# Tuning a nanobody against a peroxiredoxin

The starting design was a nanobody modelled against thioredoxin-dependent peroxiredoxin, its CDR3 loop lying across strands and a helix of the target.

Target sequence: MLQVGQEAPDFTLTGAAAGTIETHGLSEYTDRRWSVILVFYPFDFHPACTDQWCSLRDADWLTLLEDVVVLGIGSDGAYAHREYADAHNIQFPILSDSGGQVSRSYGVLTEEFDGHRDVPSRATFAVGPDRVVRFAWQARGPQEQPDLDALKGAVDQ

Starting nanobody: QLQLVESGGGLVQAGGSMRLSCAASRNIIDYWMGWHRQAPGKQRELVAKIQGDHAAYADSVKGRFTISRDNTKNTVYLQMNSLKVEDTAVYYCAAEPIFGADRYWGQGTQVTVSS

Modelled complex:
Amino acid sequence: MLQVGQEAPDFTLTGAAAGTIETHGLSEYTDRRWSVILVFYPFDFHPACTDQWCSLRDADWLTLLEDVVVLGIGSDGAYAHREYADAHNIQFPILSDSGGQVSRSYGVLTEEFDGHRDVPSRATFAVGPDRVVRFAWQARGPQEQPDLDALKGAVDQ
Amino acid sequence: QLQLVESGGGLVQAGGSMRLSCAASRNIIDYWMGWHRQAPGKQRELVAKIQGDHAAYADSVKGRFTISRDNTKNTVYLQMNSLKVEDTAVYYCAAEPIFGADRYWGQGTQVTVSS
């Protein structure tokens, strides 16, 4: 898994946001001096993934941060992500990592999950404006959640 | 290009109410729409944001201010109740796409709360 202090691999992925399908990349944000929170997860509608998304959706401190974006990265296609975000009122972009290449570059690709291959594990990174990892977490069990206070400290100035 | 035009500012007595409007030049469905304010000698601060049915507020205005939107009119509102002198500021409408790094600002509208 990618560690705090390492450079975050760049990427450009297609994703869903508010019913539209768009393509954007990591450096597009960091070049504008934004911080980026990356939320890797295996499947739309999986209960643990949905619990995490609802917690992030409901975190007013996160919504109110300026110059910070949350990008979900999942294995499903962007049209599935669109329906998932609509069903759960997720107002963060959710990107499709078709083939698992970005998840592999972050070291969070699982070989097998519930009969599926090459899907992201539940993992969260904070990437600073310098494209350096400032927070890194990977779930060790289905009930584990990231430390949101530590995450906040990593993206606050 | 997204253009934002605020209206509804002015002078109001403390304890009073005021409603600000922000008209967008096109569809706002895929944007976080928000209100910021800048008091004299202070930095601009976020007051409220809205996307879909999800709204978030700065602690200083919770319970007093309500952000809302009408996507059919491409318009965002800020209802300000129980106004205080410290709410005196220039209020700016802002738009951030949900996906993408652009940000757009209105020209601002003055709100002055007198005691």

With each chain numbered sequentially, CDR3 residues 98 to 103 reached from the target's Ala17 and Pro93 past Tyr29 to Arg32 and Asp67. The binder's Trp32, Leu46, Lys49 and Ala56 gathered around target Thr63 and Leu64. All structures and outcomes here were computed rather than measured. Each candidate was built on the best design so far, called the template.

## 1. D30H and A56N

Put simply, D30H with A56N made predicted binding much weaker. Binder Asp30 had sat near the target's like-charged Glu22, and Ala56 against target Thr63 and Leu64. No reliable pose emerged, and either mutation could have been responsible.

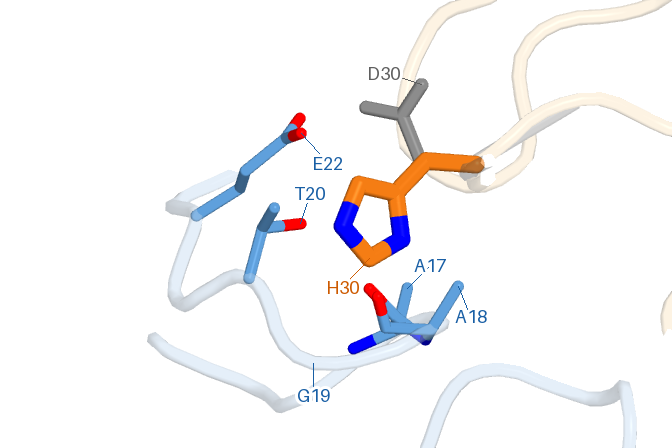
D30H overlaid on the template's pose near target Ala18 and Glu22, with the old side chain gray, the new orange and target residues blue. Dashes in these pictures mark polar contacts in a single prediction; the text goes by what most predictions agree on, which may be fewer bonds.

## 2. D30G and H54R

The binder bearing D30G and H54R fell far short of the template in the prediction. Binder His54 had grazed target Arg57 and Asp60. An arginine might repel Arg57, but the pose was uncertain and the two effects inseparable.

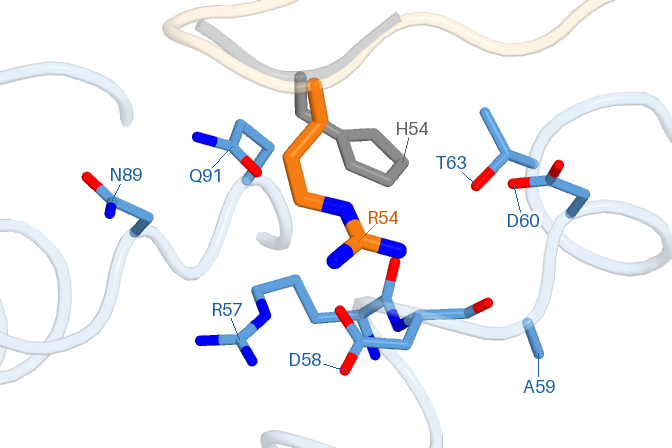
H54R overlaid on the template's pose near target Arg57 and Asp60.

## 3. I29Y and F99N

When the binder took on I29Y and F99N, the result was a large predicted loss of binding. Ile29 had only brushed target Ala18, whereas Phe99 had nestled against target Leu71, Pro93 and Leu95. Polar asparagine plausibly suited that greasy patch poorly, though it was not tested alone.

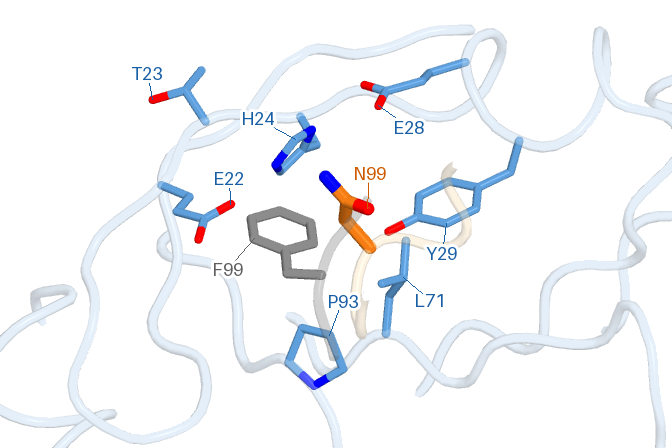
F99N overlaid on the template's pose near target His24, Leu71 and Pro93.

## 4. F99M

F99M modified the binder, and its predicted affinity fell. Methionine kept the position hydrophobic but gave no dependable pose, suggesting that the patch preferred a rigid, flat ring.

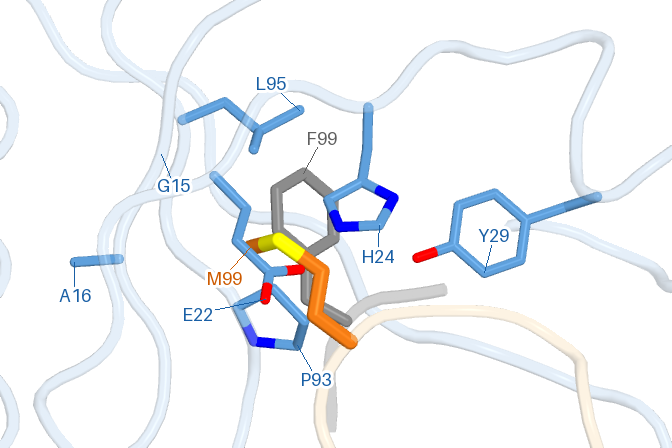
F99M among target His24, Pro93 and Leu95.

## 5. D30T

In short, D30T made the modelled binder stick far less tightly. Removing a negative charge near target Glu22 should have eased repulsion, so the contacts did not explain this.

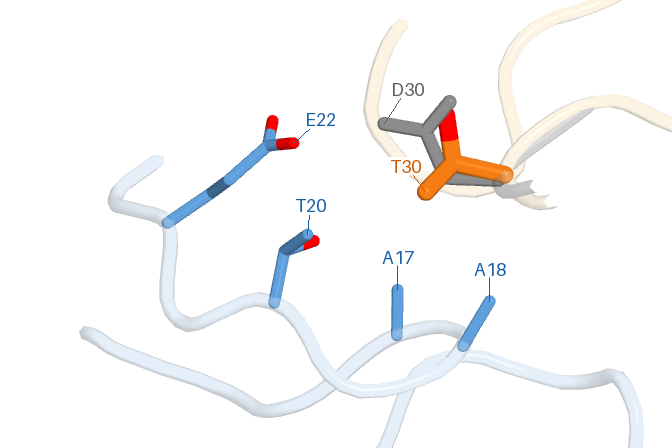
D30T overlaid on the template's pose near target Thr20 and Glu22.

## 6. I98V and G100Y

The candidate carrying I98V and G100Y was predicted to underperform the template badly. Ile98 had touched target Ala17, Ala18 and Pro93, while Gly100's backbone hydrogen-bonded to target Tyr29. A bulky ring may have obstructed that close approach, although the new pose was too uncertain to tell.

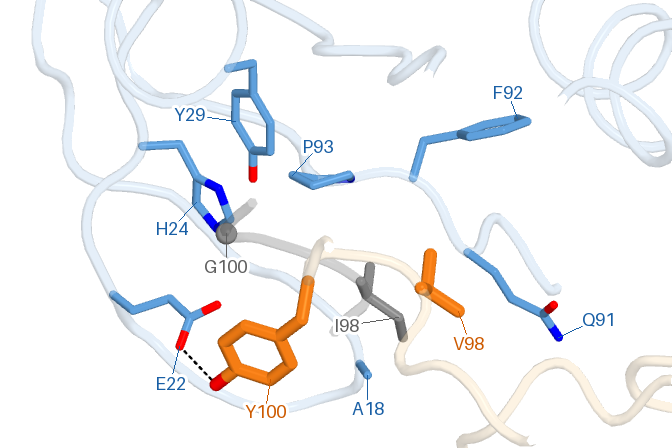
G100Y and I98V near target Tyr29 and Pro93.

## 7. W32Q and D102Q

Adopting W32Q and D102Q brought a steep loss of computed binding. Together they removed the aromatic ring lying against target Thr63 and Gln91 and the charge pairing with target Arg32. Either loss could have mattered.

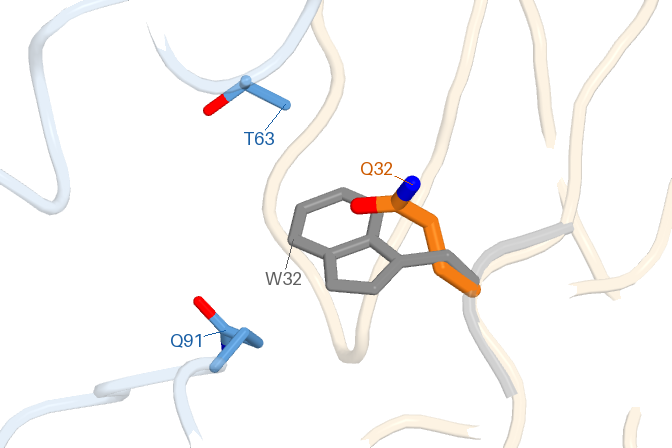
W32Q overlaid on the template's pose beside target Thr63 and Gln91.

## 8. I98V and G100M

With I98V and G100M, expected affinity dropped sharply, and the binder found no convincing placement. As in candidate 6, a side chain at position 100 may have disturbed the backbone bond to target Tyr29, with valine's role still unresolved.

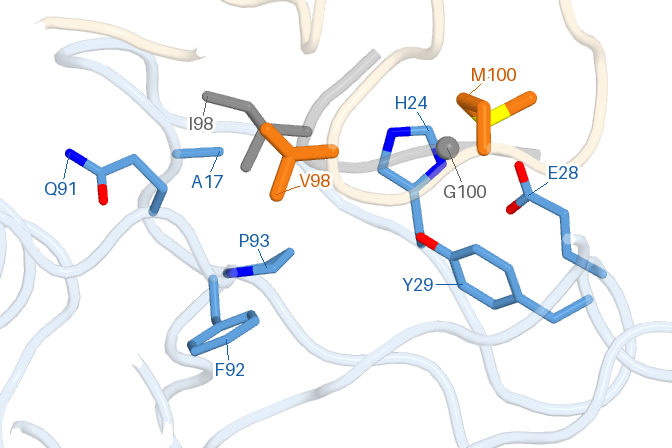
I98V and G100M overlaid on the template's pose near target Tyr29 and Pro93.

## 9. D30T and A101P

Put simply, D30T with A101P tightened predicted binding, and this became the template. Pro101 gave up alanine's backbone hydrogen bond to target Arg32 but kept its packing against Glu28, Tyr29 and Arg32. It also reached target Trp34, as did binder Glu96, while Thr30 only skimmed target Ala18 and Thr20.

Because D30T alone had done poorly, the rescue pointed to proline. Its ring probably added hydrophobic contact and stiffened the loop.

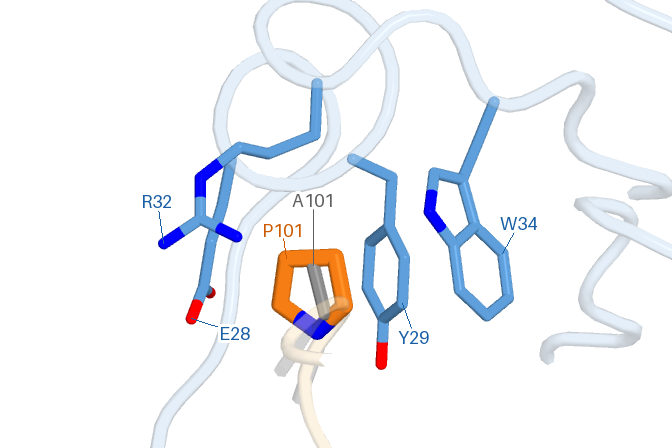
A101P against target Glu28, Tyr29, Arg32 and Trp34.

## 10. G100V

The binder bearing G100V ranked far below the new template in predicted binding. Glycine had still been bonded to target Tyr29, and valine left no trustworthy pose. This lone mutation suggested that the position needed glycine's small size or backbone freedom.

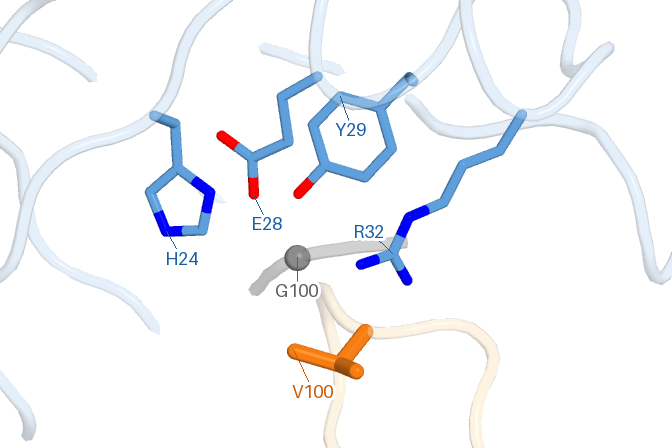
G100V near target His24, Glu28 and Tyr29.

## 11. A56H and R103K

Taking on A56H and R103K caused a large loss of modelled binding. Histidine may have crowded target Thr63 and Leu64, or lysine may have failed to reproduce arginine's salt bridge to target Asp67.

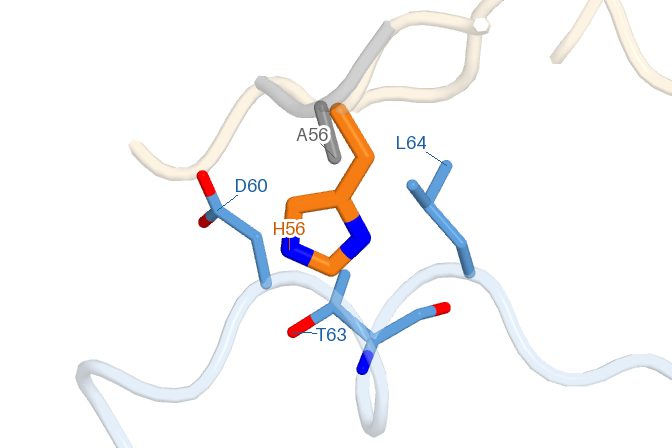
A56H overlaid on the template's pose near target Asp60, Thr63 and Leu64.

## 12. G100L

The binder was altered by G100L, and its predicted affinity plunged. Leucine branches farther from the backbone than valine, yet it too seemed incompatible with the close approach to target Tyr29.

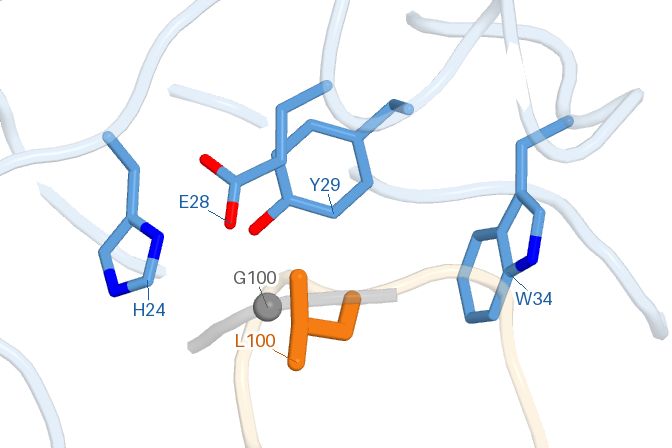
G100L overlaid on the template's pose near target Tyr29 and Trp34.

## 13. F99Y and G100K

In brief, F99Y with G100K greatly loosened the predicted grip. The pair put a hydroxyl on the ring facing target Pro93 and Leu95 and replaced the glycine beside target Tyr29. Losing glycine could have sufficed, so tyrosine's effect remained unknown.

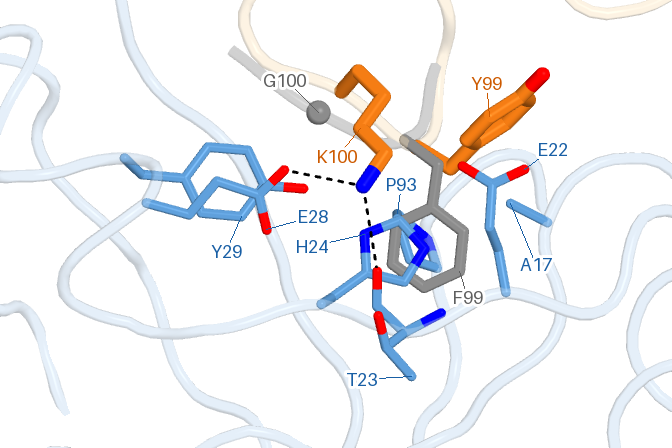
F99Y and G100K near target His24, Tyr29 and Pro93.

## 14. I98V and F99M

The binder with I98V and F99M outperformed the template in the prediction and replaced it. Val98 kept target Ala17 and Ala18 and added Pro93. Met99 held much of phenylalanine's patch but lost target Gly15 and Leu95, and binder Glu96 left target Trp34. Since F99M had hurt earlier, valine seemed the likelier contributor.

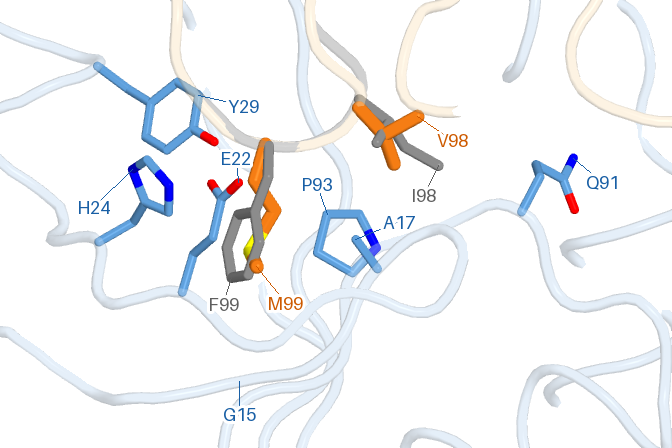
F99M and I98V near target Ala17, His24 and Pro93.

## 15. M99F

Reverting through M99F improved predicted binding and gave the next template. The ring regained target Gly15 and Leu95, and binder Gln51 picked up target Gln91. This design differed from candidate 9 only by I98V, so valine was beneficial in this setting, perhaps because its shorter side chain let the loop settle better.

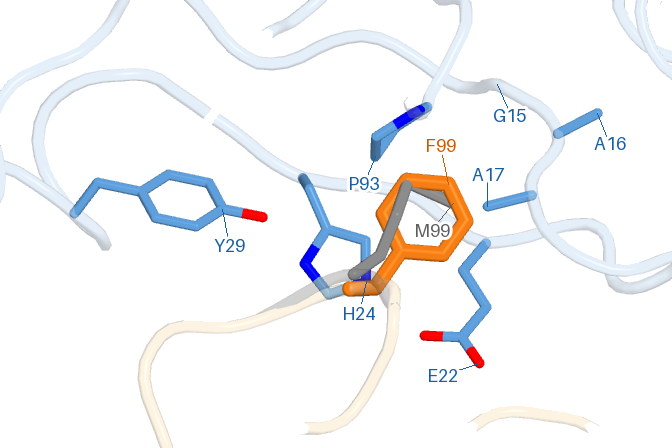
M99F among target Gly15, His24 and Pro93.

## 16. F99R and G100E

The candidate bearing F99R and G100E trailed the template by a wide computed margin. With no reliable pose, plausible causes were a charge in the hydrophobic patch around target Pro93 and the loss of glycine beside target Tyr29.

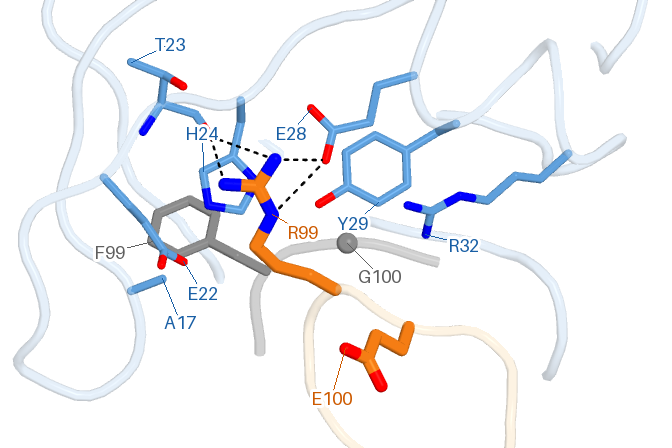
F99R and G100E near target Glu22, His24 and Tyr29.

## 17. D53T and A55Y

Introducing D53T and A55Y produced a large predicted loss of binding. Asp53 had made no lasting target contact and Ala55 had merely grazed target Asp60, so the contacts offered little explanation.

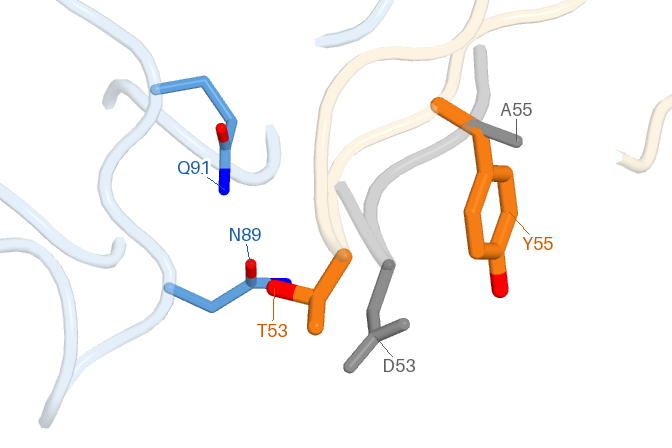
D53T and A55Y overlaid on the template's pose near target Asn89 and Gln91.

## 18. F99I

With F99I, modelled affinity fell steeply. Isoleucine still touched target Ala17, His24 and Pro93 but lost Gly15, Glu22 and Leu95. A shorter, branched side chain apparently could not fill the ring's space.

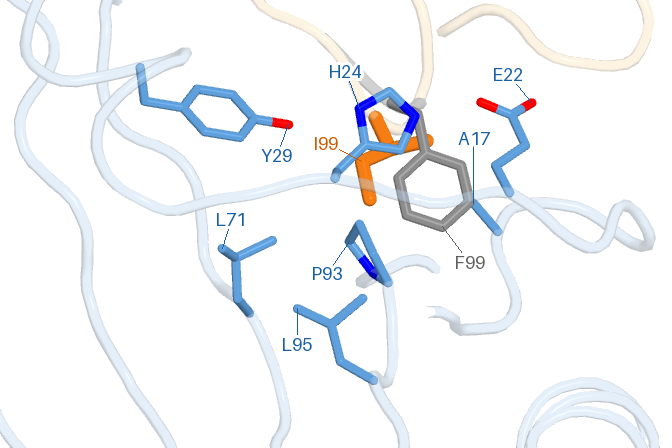
F99I among target Ala17, His24, Pro93 and Leu95.

## What this target wants

Candidate 15 was the best design, carrying D30T, I98V and A101P. It had a confidently modelled interface and far better predicted binding than the start.

Final sequence: QLQLVESGGGLVQAGGSMRLSCAASRNIITYWMGWHRQAPGKQRELVAKIQGDHAAYADSVKGRFTISRDNTKNTVYLQMNSLKVEDTAVYYCAAEPVFGPDRYWGQGTQVTVSS

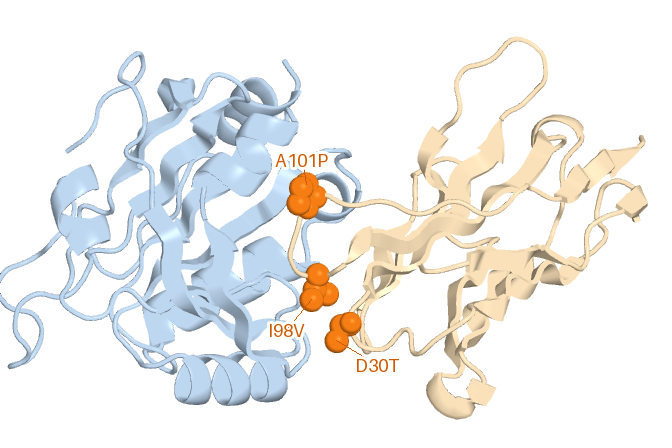
The final complex, with the target pale blue, the binder pale orange and the side chains changed by D30T, I98V and A101P as orange spheres.

The predictions favored a closely fitted CDR3: compact valine at 98 against target Ala17 and Ala18, phenylalanine at 99 reaching target Gly15 and Leu95, glycine at 100 bonding to target Tyr29, and proline at 101 against target Tyr29 and Trp34. Thr30 came along without evidence of a benefit of its own.

The favored design also kept salt bridges from binder Asp102 to target Arg32 and from binder Arg103 to target Asp67, with the binder's aromatic Trp32 and small Ala56 against target Thr63. These positions were only mutated in pairs, so their individual importance was less certain. Above all, the predictions argued against adding a bulky side chain at 100 or trading the ring at 99 for a flexible or branched chain.